Interviewer: The binder covers a surface of Bacillus subtilis YwpF made mostly of strands, with loops at the edges.

The target sequence: MKTFKLVDLNVERVDKEEQSIEQFPLIDGLIINKEDGENHWLIEALVQKEHLSFFEQLQNSQSEAKVFVTITKKSNRPAQLTAAVKNIVKLEESIQVLLYGQMVTRKQQGTETILESLVKEGYTGTKLIEAFKQKL

The starting minibinder, 91 residues long: SKEAARRFYNRVLRRVAKTDSDKVALKALKELVKLALKYAAGTDEEPSPEEERNIGRIARRMLSRVREARRSGNEEAGVEAALALLLFVLQ

Folding the sequences together gives this model.
Amino acid sequence: MKTFKLVDLNVERVDKEEQSIEQFPLIDGLIINKEDGENHWLIEALVQKEHLSFFEQLQNSQSEAKVFVTITKKSNRPAQLTAAVKNIVKLEESIQVLLYGQMVTRKQQGTETILESLVKEGYTGTKLIEAFKQKL
Amino acid sequence: SKEAARRFYNRVLRRVAKTDSDKVALKALKELVKLALKYAAGTDEEPSPEEERNIGRIARRMLSRVREARRSGNEEAGVEAALALLLFVLQ
């Protein structure tokens, strides 16, 4: 297990007509690599209580969301996870949000970008697969 | 058992909530986190220097939750938040 300071948290909204990413200013943050061979990561975020409804809605949906985290320094490149809300604890003026998920690798991100561009160019079915293989 | 361990962690956290010295409280939390990690892993091995730093980060966040709630008069919420973090790390 390795622990790091979480300095920025952005969460994708997936229940709207268009995708959007919402930034959650952190009072404090911790991110943990489980080092379990399955690439599991834990997020503990302390945020203002006004964000309660967002995280409760995400928890109640039982859906995973794209989560972008900045680790250690705000100048660092964000990393992407697919994660779910596991617990929310209400404090007086803040909430503690516990998220559990898996880190998305740069290869997976690059692969998704290639596939998205090919779909936008009109590739489907077998032609999509062949075009994708040529770009690897 | 897992329920017995949870009751033990809760008792320690309640004592930490009533401890005035941050230095004493933090030391107790570091020992609790270390004990809990050893128990969950089924080992008596001492943590490496890096693992001790990780234990320290977790313990300081647990103390922060307890102290914030104590200042606001909601001690139980602080203990709940600290316990939730500990159990979350152990999963």

How are swaps in the binder judged?

Designer: Effects on binding are read from computed structures of the complex and computed ratings of their interfaces, not from measurements. Each trial is compared with the reference, the best design so far.

Interviewer: What does aspartate in place of Gln91 do?

Designer: This terminal glutamine touches target Tyr100, and its backbone hydrogen-bonds to target Lys34. The swap probably comes out behind in the prediction. The backbone bond survives, but the tyrosine contact goes, perhaps because aspartate is shorter.

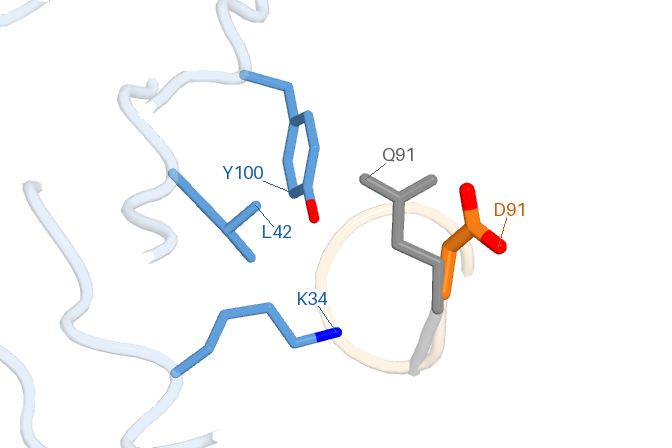
Aspartate in place of Gln91 near target Lys34 and Tyr100, with the old side chain gray, the new orange and target residues blue. These views use one predicted model apiece and draw its polar contacts as dashes; the text goes by what most predictions agree on, which may be fewer bonds.

Interviewer: And valine in place of Ala81?

Designer: This helix 4 alanine rests against target Val89, its backbone bonded to target Gln96. Valine comes out far behind, with no reliable placement of the binder. Its branched side chain may not fit.

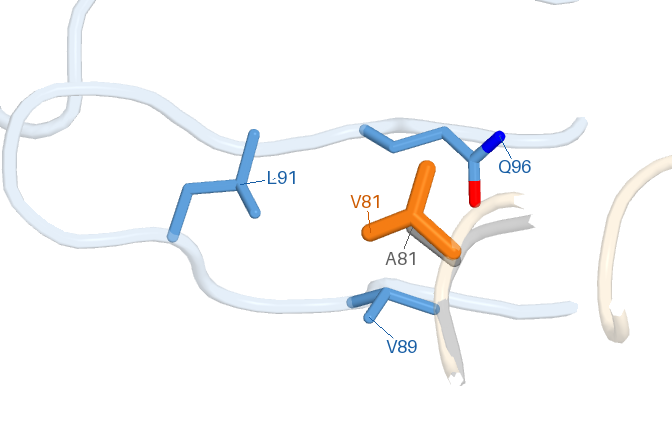
Valine in place of Ala81, near target Val89, Leu91 and Gln96.

Interviewer: Glutamine in place of Asn54?

Designer: From helix 3, the asparagine hydrogen-bonds to target Met1 and Thr3. The prediction is about level. Glutamine keeps the Thr3 bonds and touches target Lys2 but loses Met1, apparently an even trade.

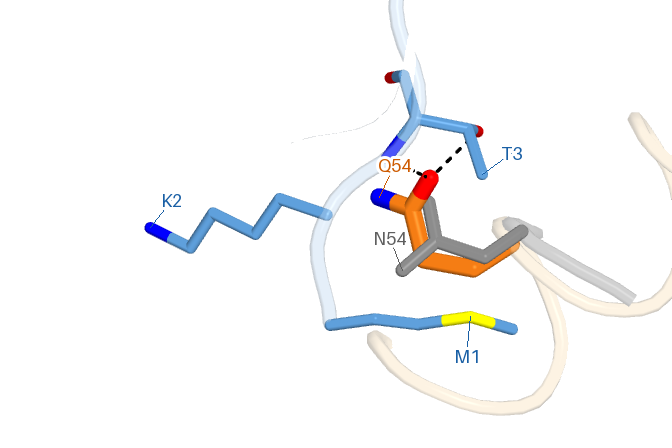
Glutamine in place of Asn54, beside target Met1, Lys2 and Thr3.

Interviewer: What about alanine in place of Arg61, with phenylalanine in place of Arg65?

Designer: Both helix 3 arginines form salt bridges with target Glu44, and Arg61 also pairs with target Asp28. This trial probably comes out behind. Alanine only grazes target Leu30, while phenylalanine lies against target Glu44 and Gln96. Neither complements the acidic patch, a plausible cost.

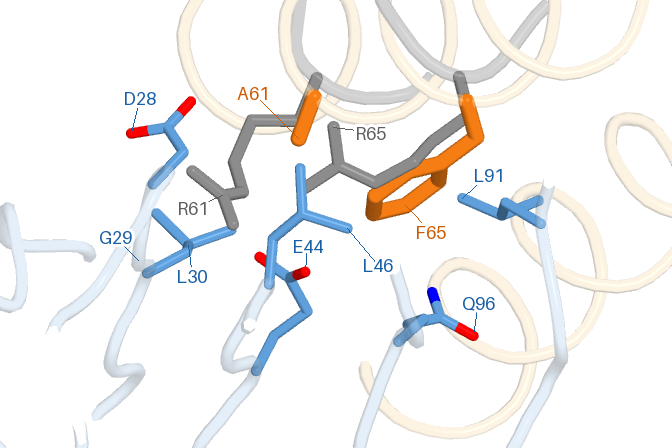
Alanine in place of Arg61 and phenylalanine in place of Arg65, near target Asp28, Leu30 and Glu44.

Interviewer: Serine in place of Asn54, histidine in place of Arg57 and arginine in place of Leu85?

Designer: Asn54 and Arg57 hydrogen-bond to target Thr3, and Leu85 touches target Glu44. The prediction puts this far behind, without a dependable binding arrangement. Lost bonds or a buried charge could be responsible, but the swaps cannot be separated.

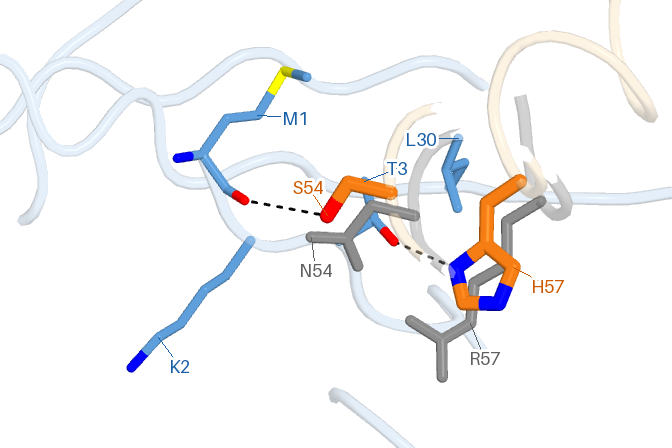
Serine in place of Asn54 and histidine in place of Arg57, near target Met1 and Thr3.

Interviewer: Lysine in place of Arg70?

Designer: This helix 3 arginine makes no lasting target contact. The design comes out about even. Lysine also stays clear and keeps the charge, which may be why. The starting design remains the reference.

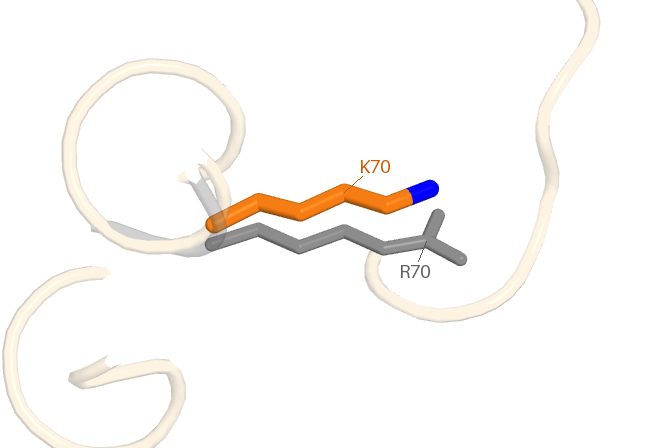
Lysine in place of Arg70, with no target residue close enough to draw.

Interviewer: Arginine in place of the binder's Lys34?

Designer: That lysine sits on helix 2, off the interface. The swap comes out ahead in the prediction and joins the reference. Arginine has no consistent target partner either, so the contacts do not explain the gain.

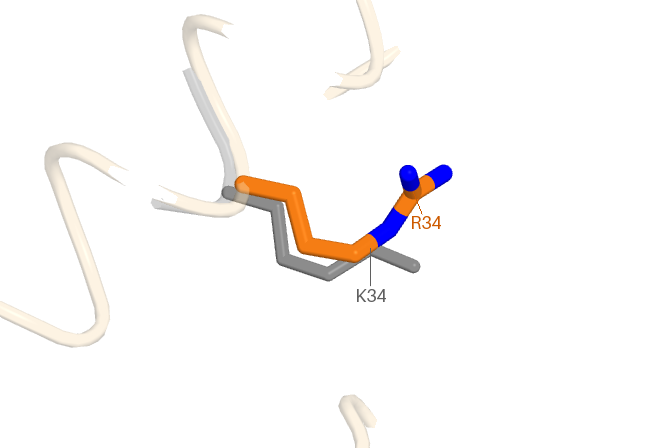
Arginine in place of binder Lys34, with no target residue within drawing range.

Interviewer: Aspartate in place of Glu50?

Designer: The glutamate, on helix 3, touches target Lys2. The outcome is essentially unchanged, and the reference stands. The shorter aspartate loses that contact, suggesting it contributes little.

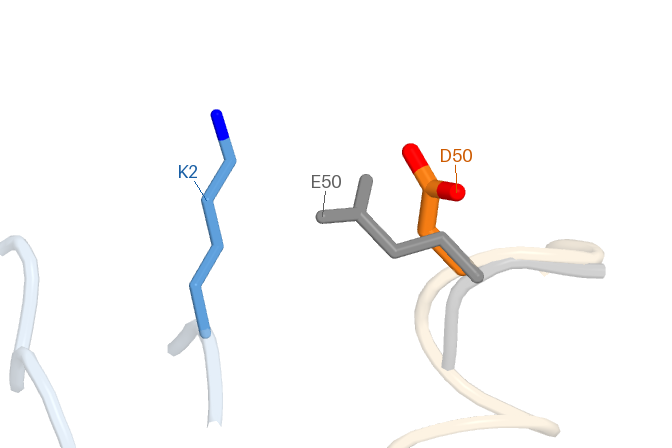
Aspartate in place of Glu50, near target Lys2.

Interviewer: How about alanine in place of both Asn54 and Phe88?

Designer: Asn54 bonds to target Met1 and Thr3, while Phe88, on helix 4, covers target Leu42, Lys86 and Leu98 through Tyr100. The pair comes out ahead and is carried forward. Ala54 touches Met1, and Ala88 retains Leu42 and Lys86. Binder Ile58 now meets target Ile32, and binder Gln91 hydrogen-bonds to target Lys86. Smaller side chains may let the helices settle differently, though neither swap earns the credit alone.

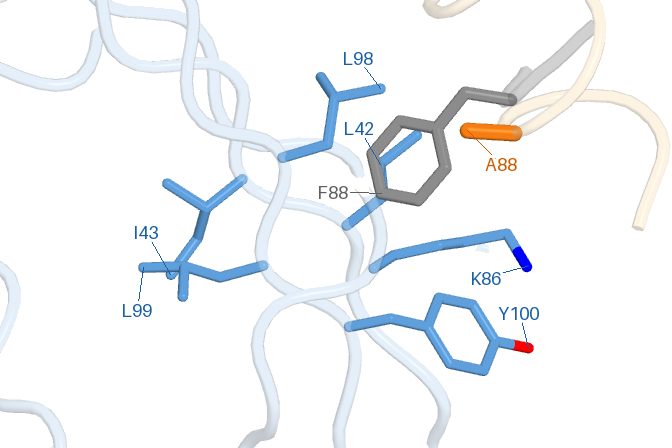
Alanine in place of Phe88, near target Leu42, Lys86, Leu98 and Tyr100.

Interviewer: Serine in place of Ala84?

Designer: This helix 4 alanine brushes target Asn87, Val89, Gln96 and Leu98. Serine finishes about level and is not kept. Its hydroxyl bonds to Asn87, perhaps just repaying the cost of shedding water.

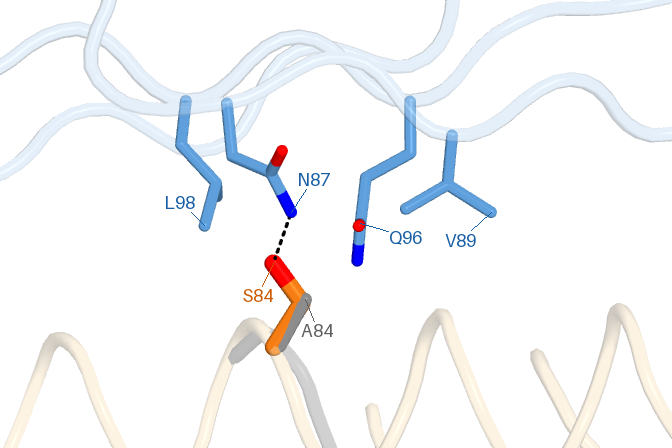
Serine in place of Ala84, beside target Asn87, Val89, Gln96 and Leu98.

Interviewer: Alanine in place of Arg65, plus aspartate in place of Ala88?

Designer: Arg65 now forms salt bridges with target Asp28 and Glu44, and Ala88 meets target Leu42 and Lys86. In the prediction, this comes out far behind, with no trustworthy docking. Removing salt bridges and putting a charge beside leucine could each hurt.

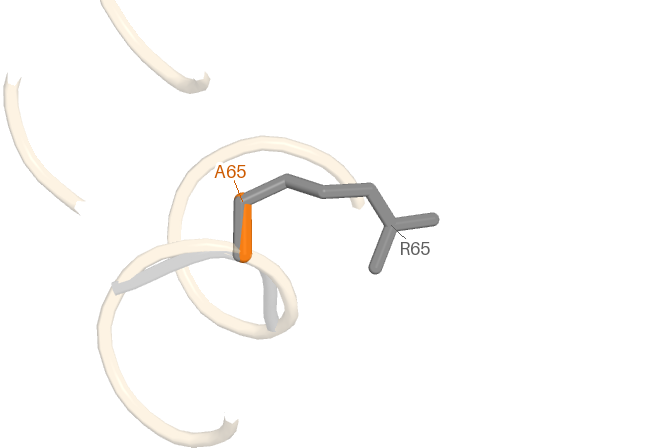
Alanine in place of Arg65, with the old binder laid onto the new pose and no target residue close enough to draw.

Interviewer: Asparagine in place of Ala54, tryptophan in place of Arg57 and methionine in place of Ala88?

Designer: On the target, Met1 contacts our Ala54, Thr3 our Arg57, and Leu42 and Lys86 our Ala88. The combination comes out far behind. Yet asparagine regains bonds to the target backbone, tryptophan spreads over target Thr3 through Lys5 and Leu30, and methionine reaches target Leu98 and Tyr100. Binder Gln91 loses its bond to Lys86, so the added bulk may disturb how the helices sit.

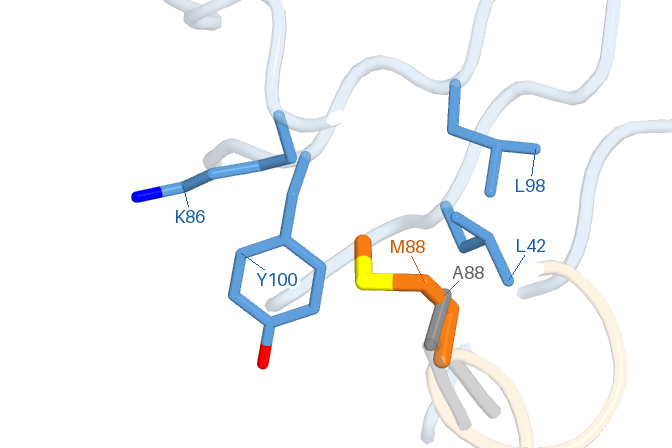
Methionine in place of Ala88, among target Leu42, Lys86, Leu98 and Tyr100.

Interviewer: Tyrosine in place of Ile58, with glycine in place of the binder's Val89?

Designer: The isoleucine meets target Ile32. The valine touches target Met1 and bonds through its backbone to target Lys34. This trial lands far behind, and the binder's position becomes uncertain. Tyrosine may crowd the interface, and glycine may loosen helix 4.

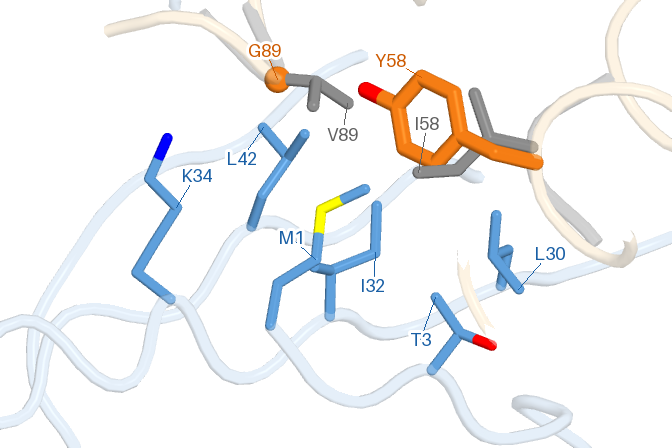
Tyrosine in place of Ile58 and glycine in place of binder Val89, near target Met1, Ile32 and Lys34.

Interviewer: Tryptophan in place of Glu50, and asparagine in place of Arg61?

Designer: Glu50 touches target Lys2, while Arg61 pairs with target Asp28 and Glu44. The design comes out behind. Tryptophan contacts target Met1, Lys2 and Glu35. Asparagine hydrogen-bonds to Glu44 but cannot form salt bridges, which again suggests that the charge matters.

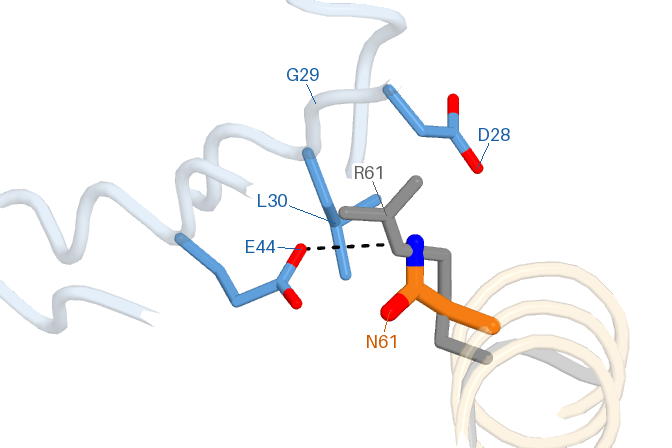
Asparagine in place of Arg61, near target Asp28, Leu30 and Glu44.

Interviewer: Leucine in place of Arg57?

Designer: The arginine lies against target Thr3 and bonds to its backbone. The prediction is roughly a tie, so arginine stays. Leucine only skims Thr3, implying that the bond is dispensable.

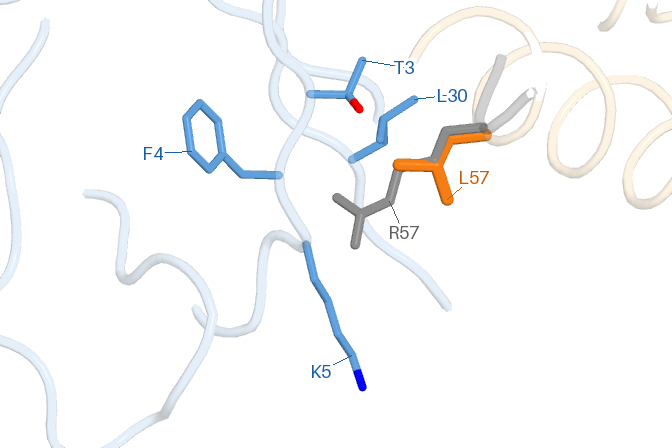
Leucine in place of Arg57, near target Thr3, Phe4, Lys5 and Leu30.

Interviewer: Alanine in place of Glu31, aspartate in place of Glu50 and valine in place of Leu90?

Designer: Glu50 touches target Lys2, while Glu31 on helix 2 and Leu90 on helix 4 lack regular target partners. Together the swaps come out ahead and enter the reference. Aspartate touches Lys2, valine grazes target Lys34, and alanine stays clear. These contacts leave the gain unexplained, and aspartate alone was neutral in an earlier reference.

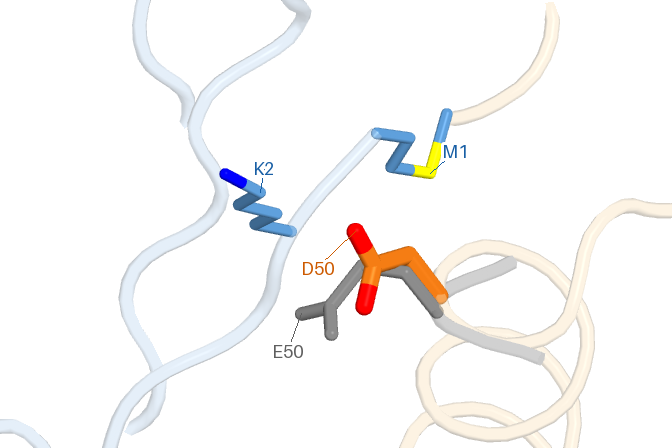
Aspartate in place of Glu50, near target Met1 and Lys2.

Interviewer: Which design is best overall?

Designer: The one carrying Ala31, Arg34, Asp50, Ala54, Ala88 and Val90. It comes out far ahead of the start in the prediction, with a confidently modelled interface.

Its sequence: SKEAARRFYNRVLRRVAKTDSDKVALKALKALVRLALKYAAGTDEEPSPDEERAIGRIARRMLSRVREARRSGNEEAGVEAALALLLAVVQ

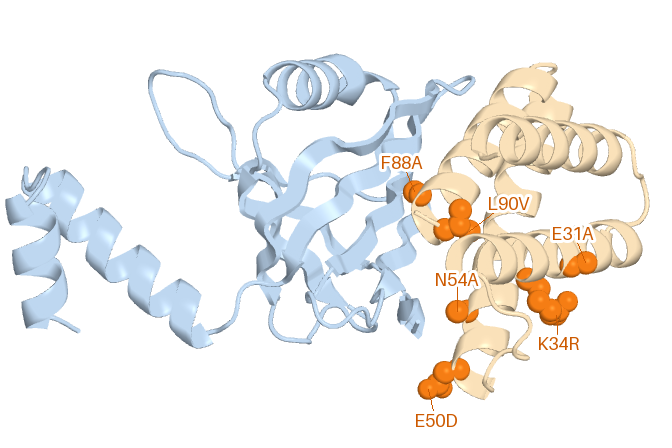
The whole final complex, target pale blue and binder pale orange, with side chains that differ from the start as orange spheres.

Interviewer: So what does this target want from a binder?

Designer: The predictions favor an interface carried by helices 3 and 4. Binder Arg61 and Arg65 supply positive charge to the patch formed by target Asp28 and Glu44. Binder Ile58 and Val89 offer aliphatic side chains to target Ile32 and Met1, and binder Leu85 lies against Glu44. Alanine is favored at binder position 81, and at 54 and 88 as a pair.

The predictions argue against enlarging Ala81 and, probably, against aspartate at the binder's terminus. Removing those arginines, putting charge at 85 or 88, and adding large rings at 57 or 58 also look risky, though that evidence comes from combined swaps. On this surface, more contact does not necessarily mean better predicted binding.